# Antibody replacements against a mycobacterial DUF2277 protein

The starting design is an antibody Fv, modelled with both chains against a largely helical patch of a DUF2277 domain-containing protein from Mycobacterium. All structures and binding effects here are computed estimates that only experiments could confirm.

Target: MCRNITELRGLEPPATAGEIEAAARQYVHKVSGVTRPSAANAEAFEAAVVQVTEATTQLLAALPARRQPPKTMPPLRRLATT

Starting design: VH: QVQLQQSGAELVKPGASVKLSCKASGYTFTNYMIYWVKQRPGQGLEWIGEIYPLNGKANFNEKFKSKATLTVDKSSSTAYMQLSSLTSEDSAVYYCTRGLRFKYWGQGTLVTVSA VL: DIQMTQSPASLSVSVGETVTITCRASENIYNSLAWYQQKQGKSPQLLVYAASRLADGVPSRFSGSGSGTQYSLKINSLQSEDFGSYYCQHHSIMSVTFGGGTKLEIK

Predicted structure:
């Protein structure tokens, strides 16, 4: 239920920059196994977050409009409704 | 070193068009959206629109849809904005910026519309 | 469309003071708010993104906070180089909105 990576296409209001970055950051955490980057690893970690964020933004901007919203809302949107 | 180098100042007459350029260097041009921002003298910032350089798809603030046209030339890593039917309201500094966080900005291009 | 209301429009303060600038969104923006500094005659520079994350190279005397519709930028122990204009900004897919700006002037 509490997933940090959810569908962003078709959200109303539209997905925010913060939601895209949060999903990217969670992905980078999961695949790298790094929860808190050390000073030595921080540059590479943050660069990966930026790259995944930009790729996701470009994809969402390029895809056609979705007729139905996602079934699962991003975390902050779920908190806002409770 | 990421850089966005914008074209020089423009002095133009009402009713004319102008084409501004934003040359990118220091990164892979097609990997980042390019955004355009307007600032009238002594005023705030306004988003004009964005373009995805890989496929040339542009999205606009509704206010600017009939004013601005966005294009790219991938071979020269350059984004362009054409402003049409210029009026005094179009006298402003125009910036390009790259990426979702708006971290890297061009130096701005002053456009002055004068009779 | 989301409206961003920024206050104050201008502020006259001395070096060493603490300043708070606020930004109100017309609806929940889910912490997706940035702050920019613009010095006279220069391009804007990113200070804060995601409401509270400091951009690289930004001094720790700057901090962002807030949630929902209410956000703030705080500048502790103001320095002479901090004078200029400040803008909040909300960014969503295919939409960017700036606040009206705050001009921070030396007293």

Numbering is sequential along each chain, and antibody residues are marked heavy or light.

Heavy CDR-H1 and CDR-H2 follow the target from Glu54 to Ala62. In CDR-H3, heavy Leu100 rests against target Ala17, and heavy Arg101 forms a salt bridge with target Glu21. Light CDR-L3 makes backbone hydrogen bonds with target Ala15 and Ala17, while light Tyr30 reaches target Leu76 and Arg77.

Each mutant is compared with the parent sequence, the best design so far, which changes only when a mutant is adopted.

## 1. Heavy 35 and 99

Problem: What happens with phenylalanine in place of heavy Tyr35 (CDR-H1) and lysine in place of heavy Gly99 (CDR-H3)?

Solution: The mutant is predicted to bind far worse. The original residues only graze target Thr57 and Glu54, respectively. No reliable pose emerges for the mutant, so contacts cannot explain the drop.

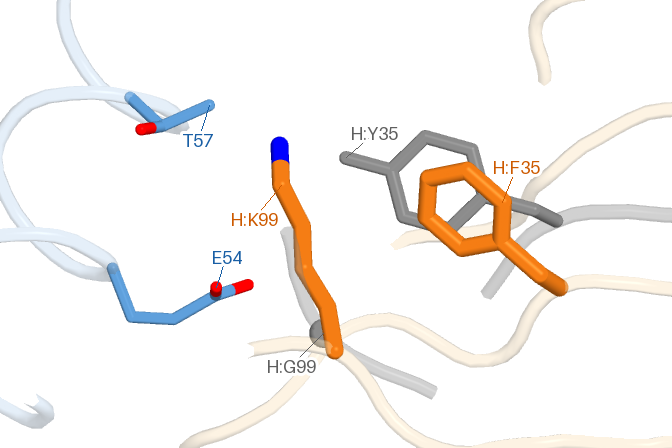
Heavy Tyr35 to phenylalanine and Gly99 to lysine near target Glu54 and Thr57, with old side chains gray, new ones orange and target residues blue. Here and below, any dashes link polar atoms that lie close in one sampled model; the text follows the consensus of the predictions, so the two can differ.

## 2. Heavy 99 and 100

Problem: How does CDR-H3 fare with phenylalanine in place of heavy Gly99 and aspartate in place of heavy Leu100?

Solution: Predicted affinity is much lower. The phenylalanine meets target Thr53 and Glu54, but the aspartate loses leucine's contact with Ala17 and backbone hydrogen bond to Glu54. Light Ser32 also loses its hydrogen bonds. Added bulk and a charge at a nonpolar contact may both displace the loop.

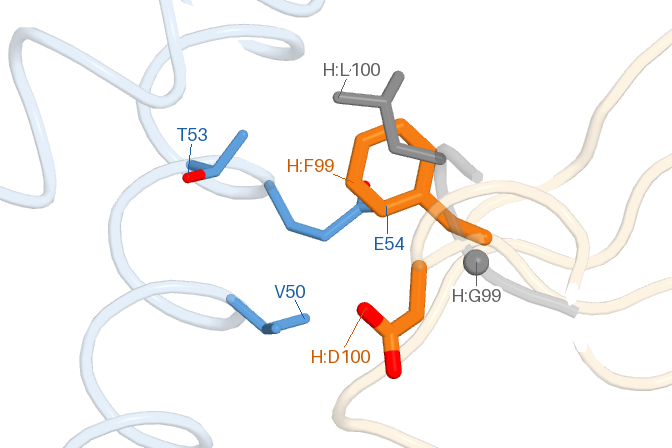
Heavy Gly99 to phenylalanine and Leu100 to aspartate near target Val50, Thr53 and Glu54, with the old binder laid onto the new pose.

## 3. Light 30 and 53

Problem: What follows from glutamine in place of light Tyr30 (CDR-L1) and glutamate in place of light Arg53 (CDR-L2)?

Solution: This mutant underperforms in silico. Glutamine still reaches target Leu76 and Arg77, but light Asn31 loses Leu76. Glutamate removes a like-charge pairing with target Arg25 yet finds no steady contact, so lost packing may outweigh the relief.

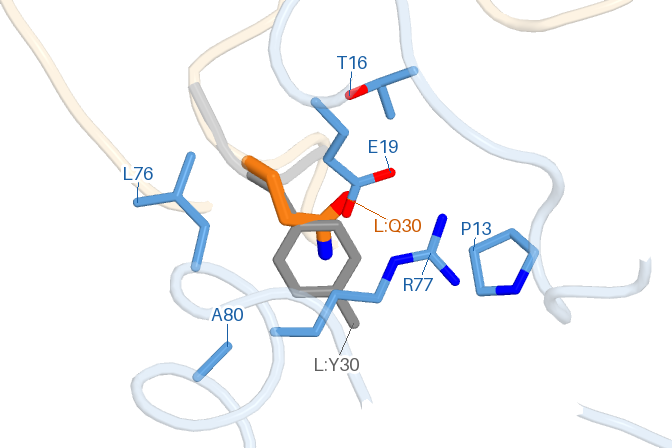
Light Tyr30 to glutamine near target Leu76 and Arg77.

## 4. Heavy 101 and light 31

Problem: What about tyrosine in place of heavy Arg101 (CDR-H3) and aspartate in place of light Asn31 (CDR-L1)?

Solution: The pair is predicted to bind more weakly. Tyrosine lies against target Ala17 and hydrogen-bonds to Glu21, which may be a poor exchange for the salt bridge. Aspartate keeps the contact with target Leu76, while light Tyr49 loses Glu21.

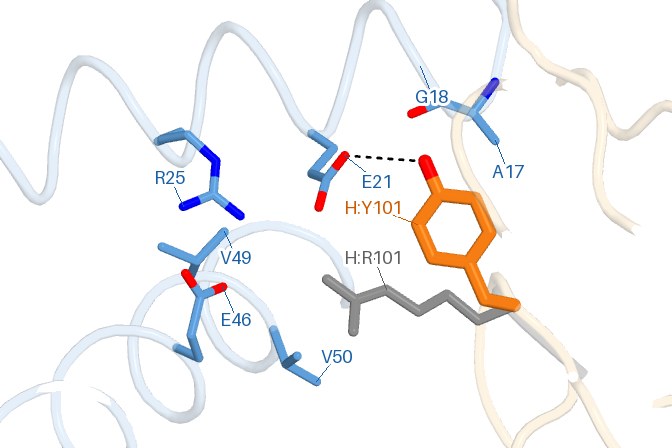
Heavy Arg101 to tyrosine near target Ala17, Glu21 and Arg25.

## 5. Heavy 52 and 57

Problem: How does CDR-H2 fare with leucine in place of heavy Tyr52 and arginine in place of heavy Lys57?

Solution: The mutant is predicted to bind better and becomes the parent sequence. Leucine covers target Gln58 and Ala62 as tyrosine did, with less bulk. Lysine's hydrogen bond to the Ala61 backbone gives way to one from arginine to Ala62, with added packing there. A snugger fit at this helix end is plausible, though neither replacement is isolated.

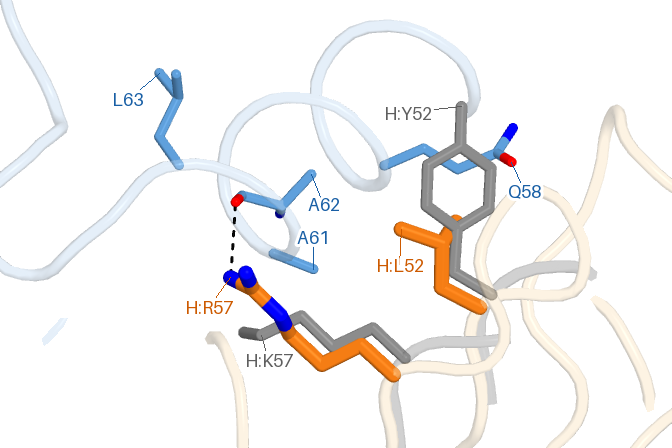
Heavy Tyr52 to leucine and Lys57 to arginine near target Gln58, Ala61 and Ala62.

## 6. Light 30 and 53

Problem: What comes of histidine in place of light Tyr30 and lysine in place of light Arg53?

Solution: Predicted affinity falls. The smaller ring keeps target Arg77 but loses Leu76, as does light Asn31. Lysine retains the like charge near target Arg25 without arginine's packing. Both replacements appear to give up useful surface.

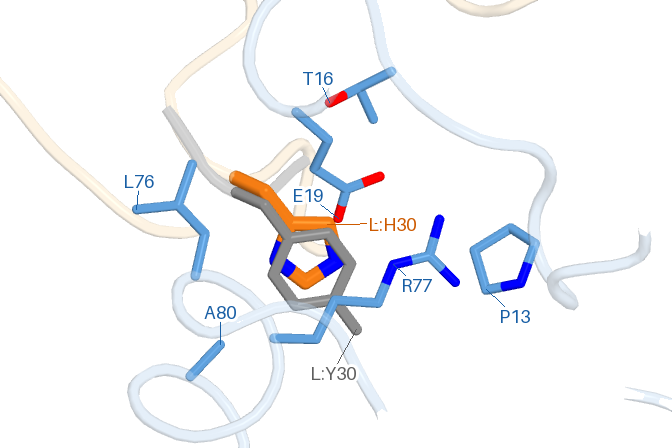
Light Tyr30 to histidine near target Leu76 and Arg77.

## 7. Heavy 30 and 52

Problem: What is the effect of glycine in place of heavy Thr30 (CDR-H1) and lysine in place of heavy Leu52?

Solution: Together they are predicted to destabilize the complex. Both new residues hydrogen-bond with target Gln58, but leucine's packing there disappears, as does the bond from heavy Arg57 to Ala62. Exposed hydrogen bonds compete with water and may not repay those losses.

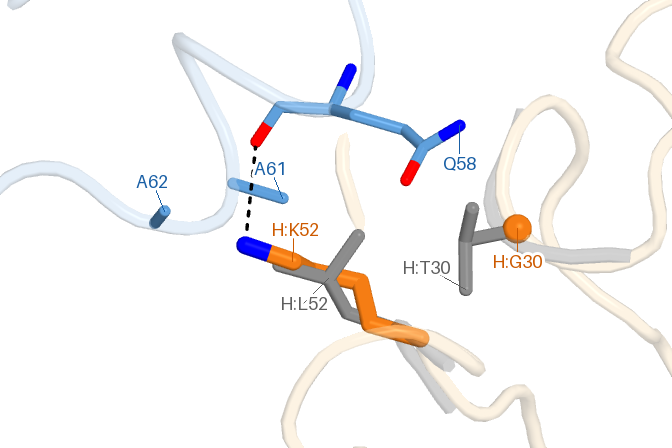
Heavy Thr30 to glycine and Leu52 to lysine near target Gln58 and Ala62.

## 8. Heavy 35 and light 30

Problem: What happens with histidine in place of heavy Tyr35 and arginine in place of light Tyr30?

Solution: The mutant is predicted to bind much more weakly. Histidine loses the faint contact with target Thr57. Arginine still meets target Leu76 and Arg77 but brings a positive charge beside the latter, where repulsion may contribute.

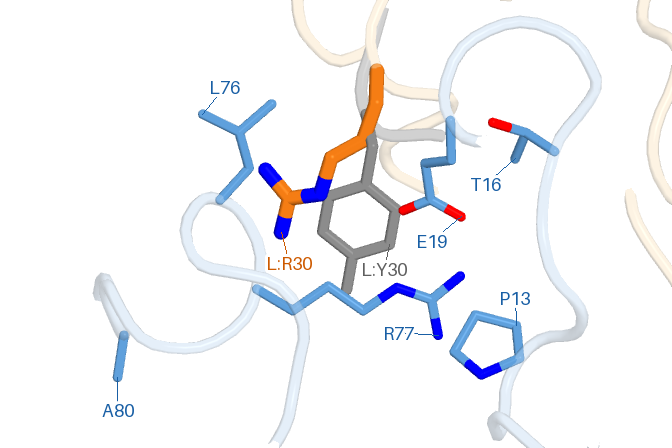
Light Tyr30 to arginine near target Leu76 and Arg77.

## 9. Heavy 100 and light 49

Problem: What about serine in place of heavy Leu100 and aspartate in place of light Tyr49, a framework residue?

Solution: The mutant is predicted to bind worse. Serine adds a hydrogen bond to target Glu54 but abandons Ala17 and Thr57. Aspartate loses tyrosine's contact with target Glu21, whose salt bridge shifts from heavy Arg101 to light Arg53. Small polar groups seem poor substitutes for this packing.

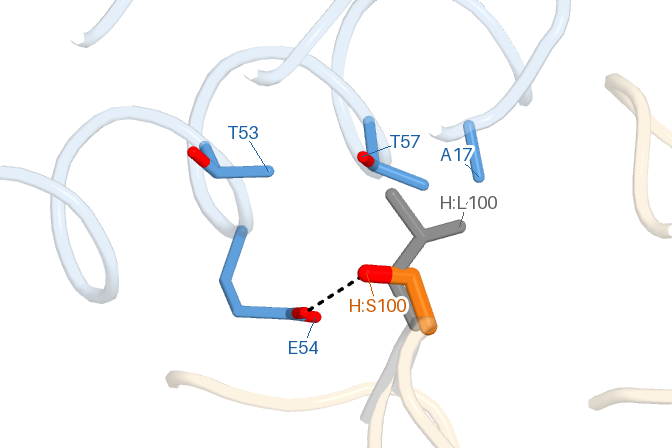
Heavy Leu100 to serine near target Ala17, Glu54 and Thr57.

## 10. Heavy 32 and light 92

Problem: What follows from phenylalanine in place of heavy Tyr32 (CDR-H1) and arginine in place of light Ser92 (CDR-L3)?

Solution: Predicted affinity is about the same, and the parent sequence stays. Phenylalanine keeps target Glu54 and adds Val50. Arginine lies along target Pro13 and Pro14, in a loop that serine only skims. The extra contacts bring no evident benefit.

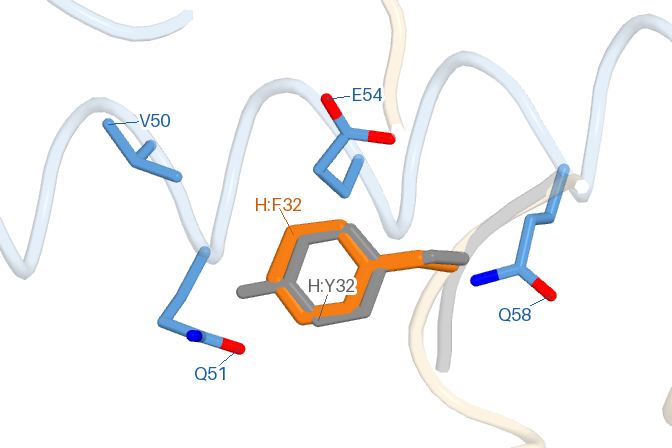
Heavy Tyr32 to phenylalanine near target Val50 and Glu54.

## 11. Heavy 57 and light 32

Problem: What comes of lysine in place of heavy Arg57 and glycine in place of light Ser32 (CDR-L1)?

Solution: This mutant outperforms in silico and becomes the parent sequence. The restored lysine hydrogen-bonds to the backbone of target Ala61 and Ala62. Glycine gives up serine's bonds to target Ala17 and Gly18, yet heavy Leu100 gains Ile20 and light Tyr30 gains Pro13. Removing a side chain may let the target settle closer.

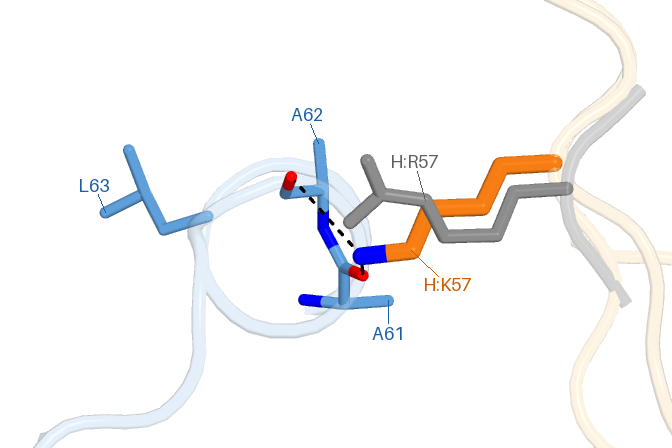
Heavy Arg57 to lysine near target Ala61 and Ala62.

## 12. Heavy 35 and light 31

Problem: What is the effect of aspartate in place of heavy Tyr35 and valine in place of light Asn31?

Solution: Predicted affinity is lower. Valine preserves the contact with target Leu76, but aspartate has no steady partner, and light His91 stops nestling against target Ala17. Position 35 usually faces the antibody's interior, so the tyrosine may support neighbouring loops.

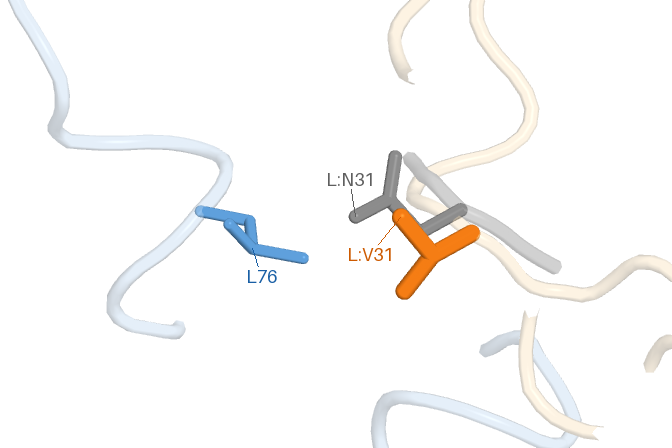
Light Asn31 to valine beside target Leu76.

## 13. Heavy 35 and light 50

Problem: What happens with arginine in place of heavy Tyr35 and glycine in place of light Ala50 (CDR-L2)?

Solution: The mutant underperforms badly in silico. Arginine brushes target Thr57 as tyrosine did, and glycine loses a faint contact with target Gly18. Heavy Leu100 leaves Ile20 and light Tyr49 leaves Glu21, suggesting indirect disruption.

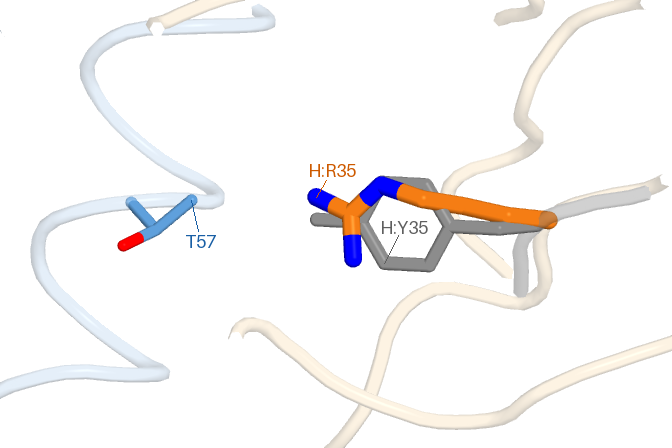
Heavy Tyr35 to arginine near target Thr57.

## 14. Heavy 31 and 99

Problem: What about tyrosine in place of heavy Asn31 (CDR-H1) and valine in place of heavy Gly99?

Solution: Binding is predicted to be far weaker. Tyrosine keeps the backbone hydrogen bond to target Gln58, and valine, like glycine, only grazes Glu54. However, heavy Leu100 trades target Ala17 and Ile20 for Val50. A side chain at 99 may reshape CDR-H3.

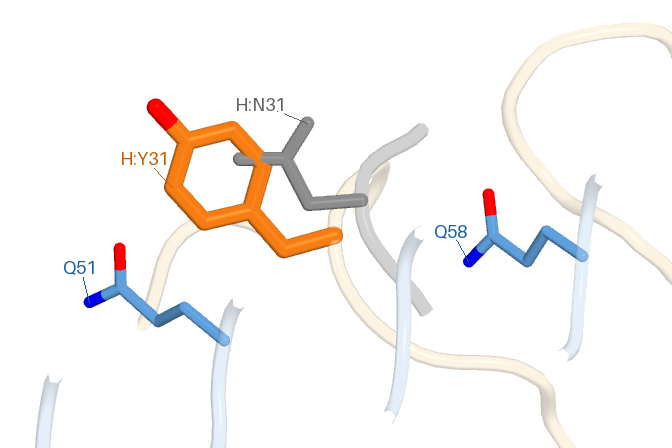
Heavy Asn31 to tyrosine near target Gln51 and Gln58.

## 15. Heavy 101 and light 30

Problem: What follows from tyrosine in place of heavy Arg101 and aspartate in place of light Tyr30?

Solution: The pair is predicted to destabilize the complex greatly. The new tyrosine bonds to the backbone of target Gly18, but the Glu21 salt bridge is gone. Aspartate loses target Pro13, Thr16 and Arg77 and sits near the negative Glu19. Repulsion probably compounds the lost contacts.

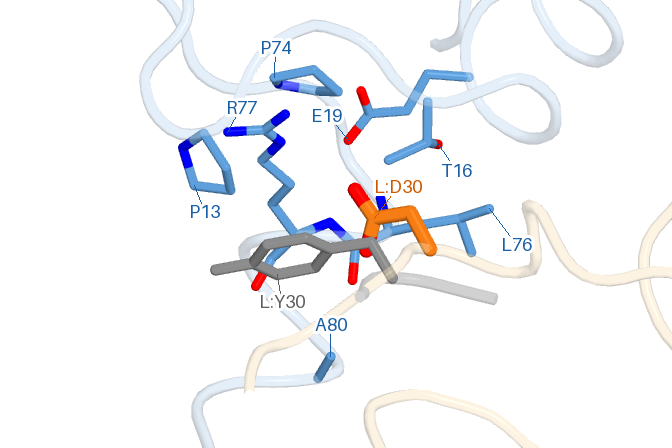
Light Tyr30 to aspartate near target Glu19, Leu76 and Arg77.

## 16. Heavy 35 and light 49

Problem: What comes of aspartate in place of heavy Tyr35 and leucine in place of light Tyr49?

Solution: The mutant is predicted to bind much worse. Aspartate again lacks a steady contact, leucine hardly reaches target Glu21, and heavy Leu100 loses Ile20. The drop is larger than in mutant 12, which shares the aspartate, hinting that the light Tyr49 ring matters.

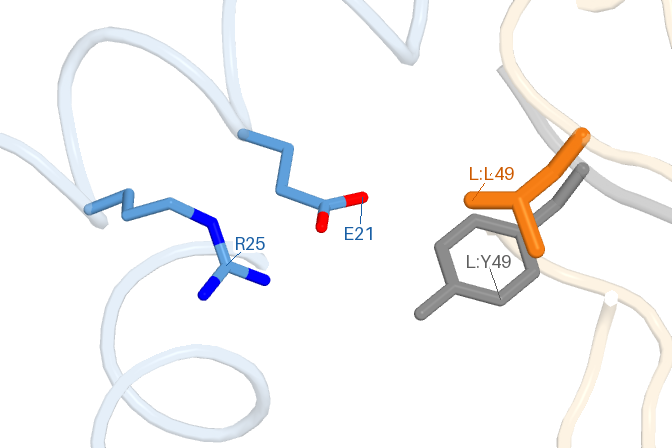
Light Tyr49 to leucine near target Glu21 and Arg25.

## 17. Heavy 32 and light 28

Problem: What is the effect of asparagine in place of heavy Tyr32 and aspartate in place of light Asn28 (CDR-L1)?

Solution: Predicted binding is essentially unchanged, so the parent sequence stays. Asparagine still rests against target Glu54, and aspartate skims Pro13 as its predecessor did. Heavy position 32 apparently needs no ring.

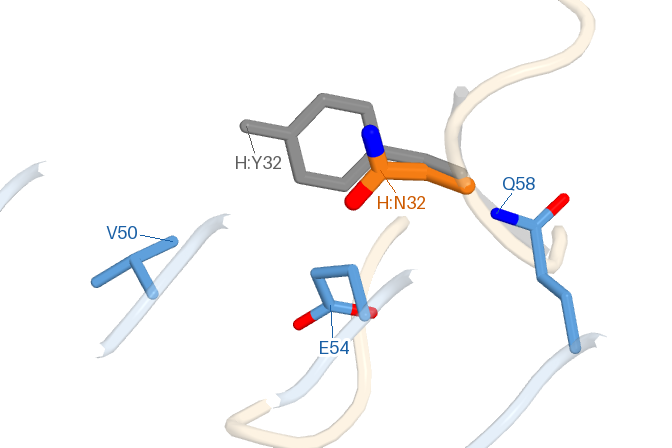
Heavy Tyr32 to asparagine near target Glu54.

## 18. Light 30 and 49

Problem: What happens with phenylalanine in place of light Tyr30 and aspartate in place of light Tyr49?

Solution: The mutant is predicted to bind more weakly. Lacking the hydroxyl, phenylalanine keeps target Pro13, Leu76 and Arg77 but loses Thr16 and Glu19. Aspartate again loses Glu21, and light Arg53 forms a salt bridge there while giving up its packing against Arg25. Either replacement could be responsible.

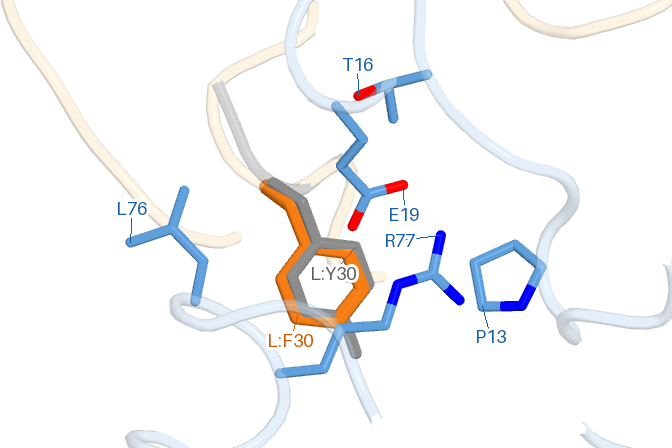
Light Tyr30 to phenylalanine near target Thr16, Glu19, Leu76 and Arg77.

## What this target wants

The best design is mutant 11, which carries leucine in place of heavy Tyr52 and glycine in place of light Ser32. It is predicted to bind better than the starting design, and its modelled interface is moderately confident.

Final design: VH: QVQLQQSGAELVKPGASVKLSCKASGYTFTNYMIYWVKQRPGQGLEWIGEILPLNGKANFNEKFKSKATLTVDKSSSTAYMQLSSLTSEDSAVYYCTRGLRFKYWGQGTLVTVSA VL: DIQMTQSPASLSVSVGETVTITCRASENIYNGLAWYQQKQGKSPQLLVYAASRLADGVPSRFSGSGSGTQYSLKINSLQSEDFGSYYCQHHSIMSVTFGGGTKLEIK

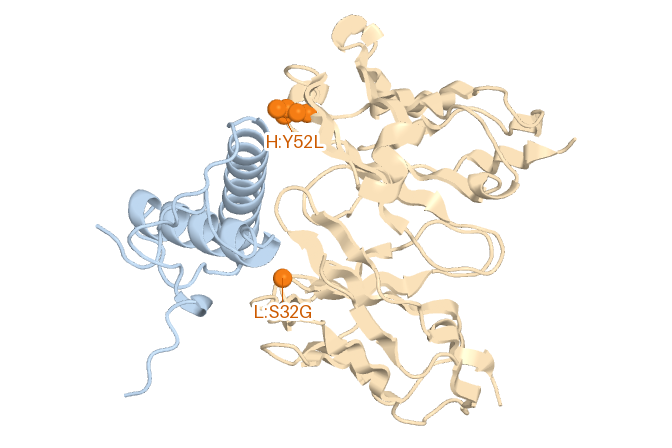
The final complex, with the target pale blue, the binder pale orange and side chains that differ from the start as orange spheres.

Because replacements come in pairs, each preference is an inference. The predictions favor a nonpolar centre, with heavy Leu100 and light Ile93 against target Ile20 and Thr57, alongside the CDR-L3 backbone bonds to Ala15 and Ala17. Glycine at light 32 may allow a closer approach.

Around that centre, they favor light Tyr30 spanning target Pro13, Glu19, Leu76 and Arg77, and heavy Arg101 with light Tyr49 at Glu21. Near target Ala62, they favor leucine at heavy 52 and a basic hydrogen-bond donor at heavy 57. Heavy 32, light 28 and light 92 appear tolerant.

The predictions argue against enlarging heavy Gly99 or replacing heavy Tyr35, although both hardly contact the target. They also disfavor polar residues at heavy 100, either charge at light 30, and trading established packing for exposed hydrogen bonds.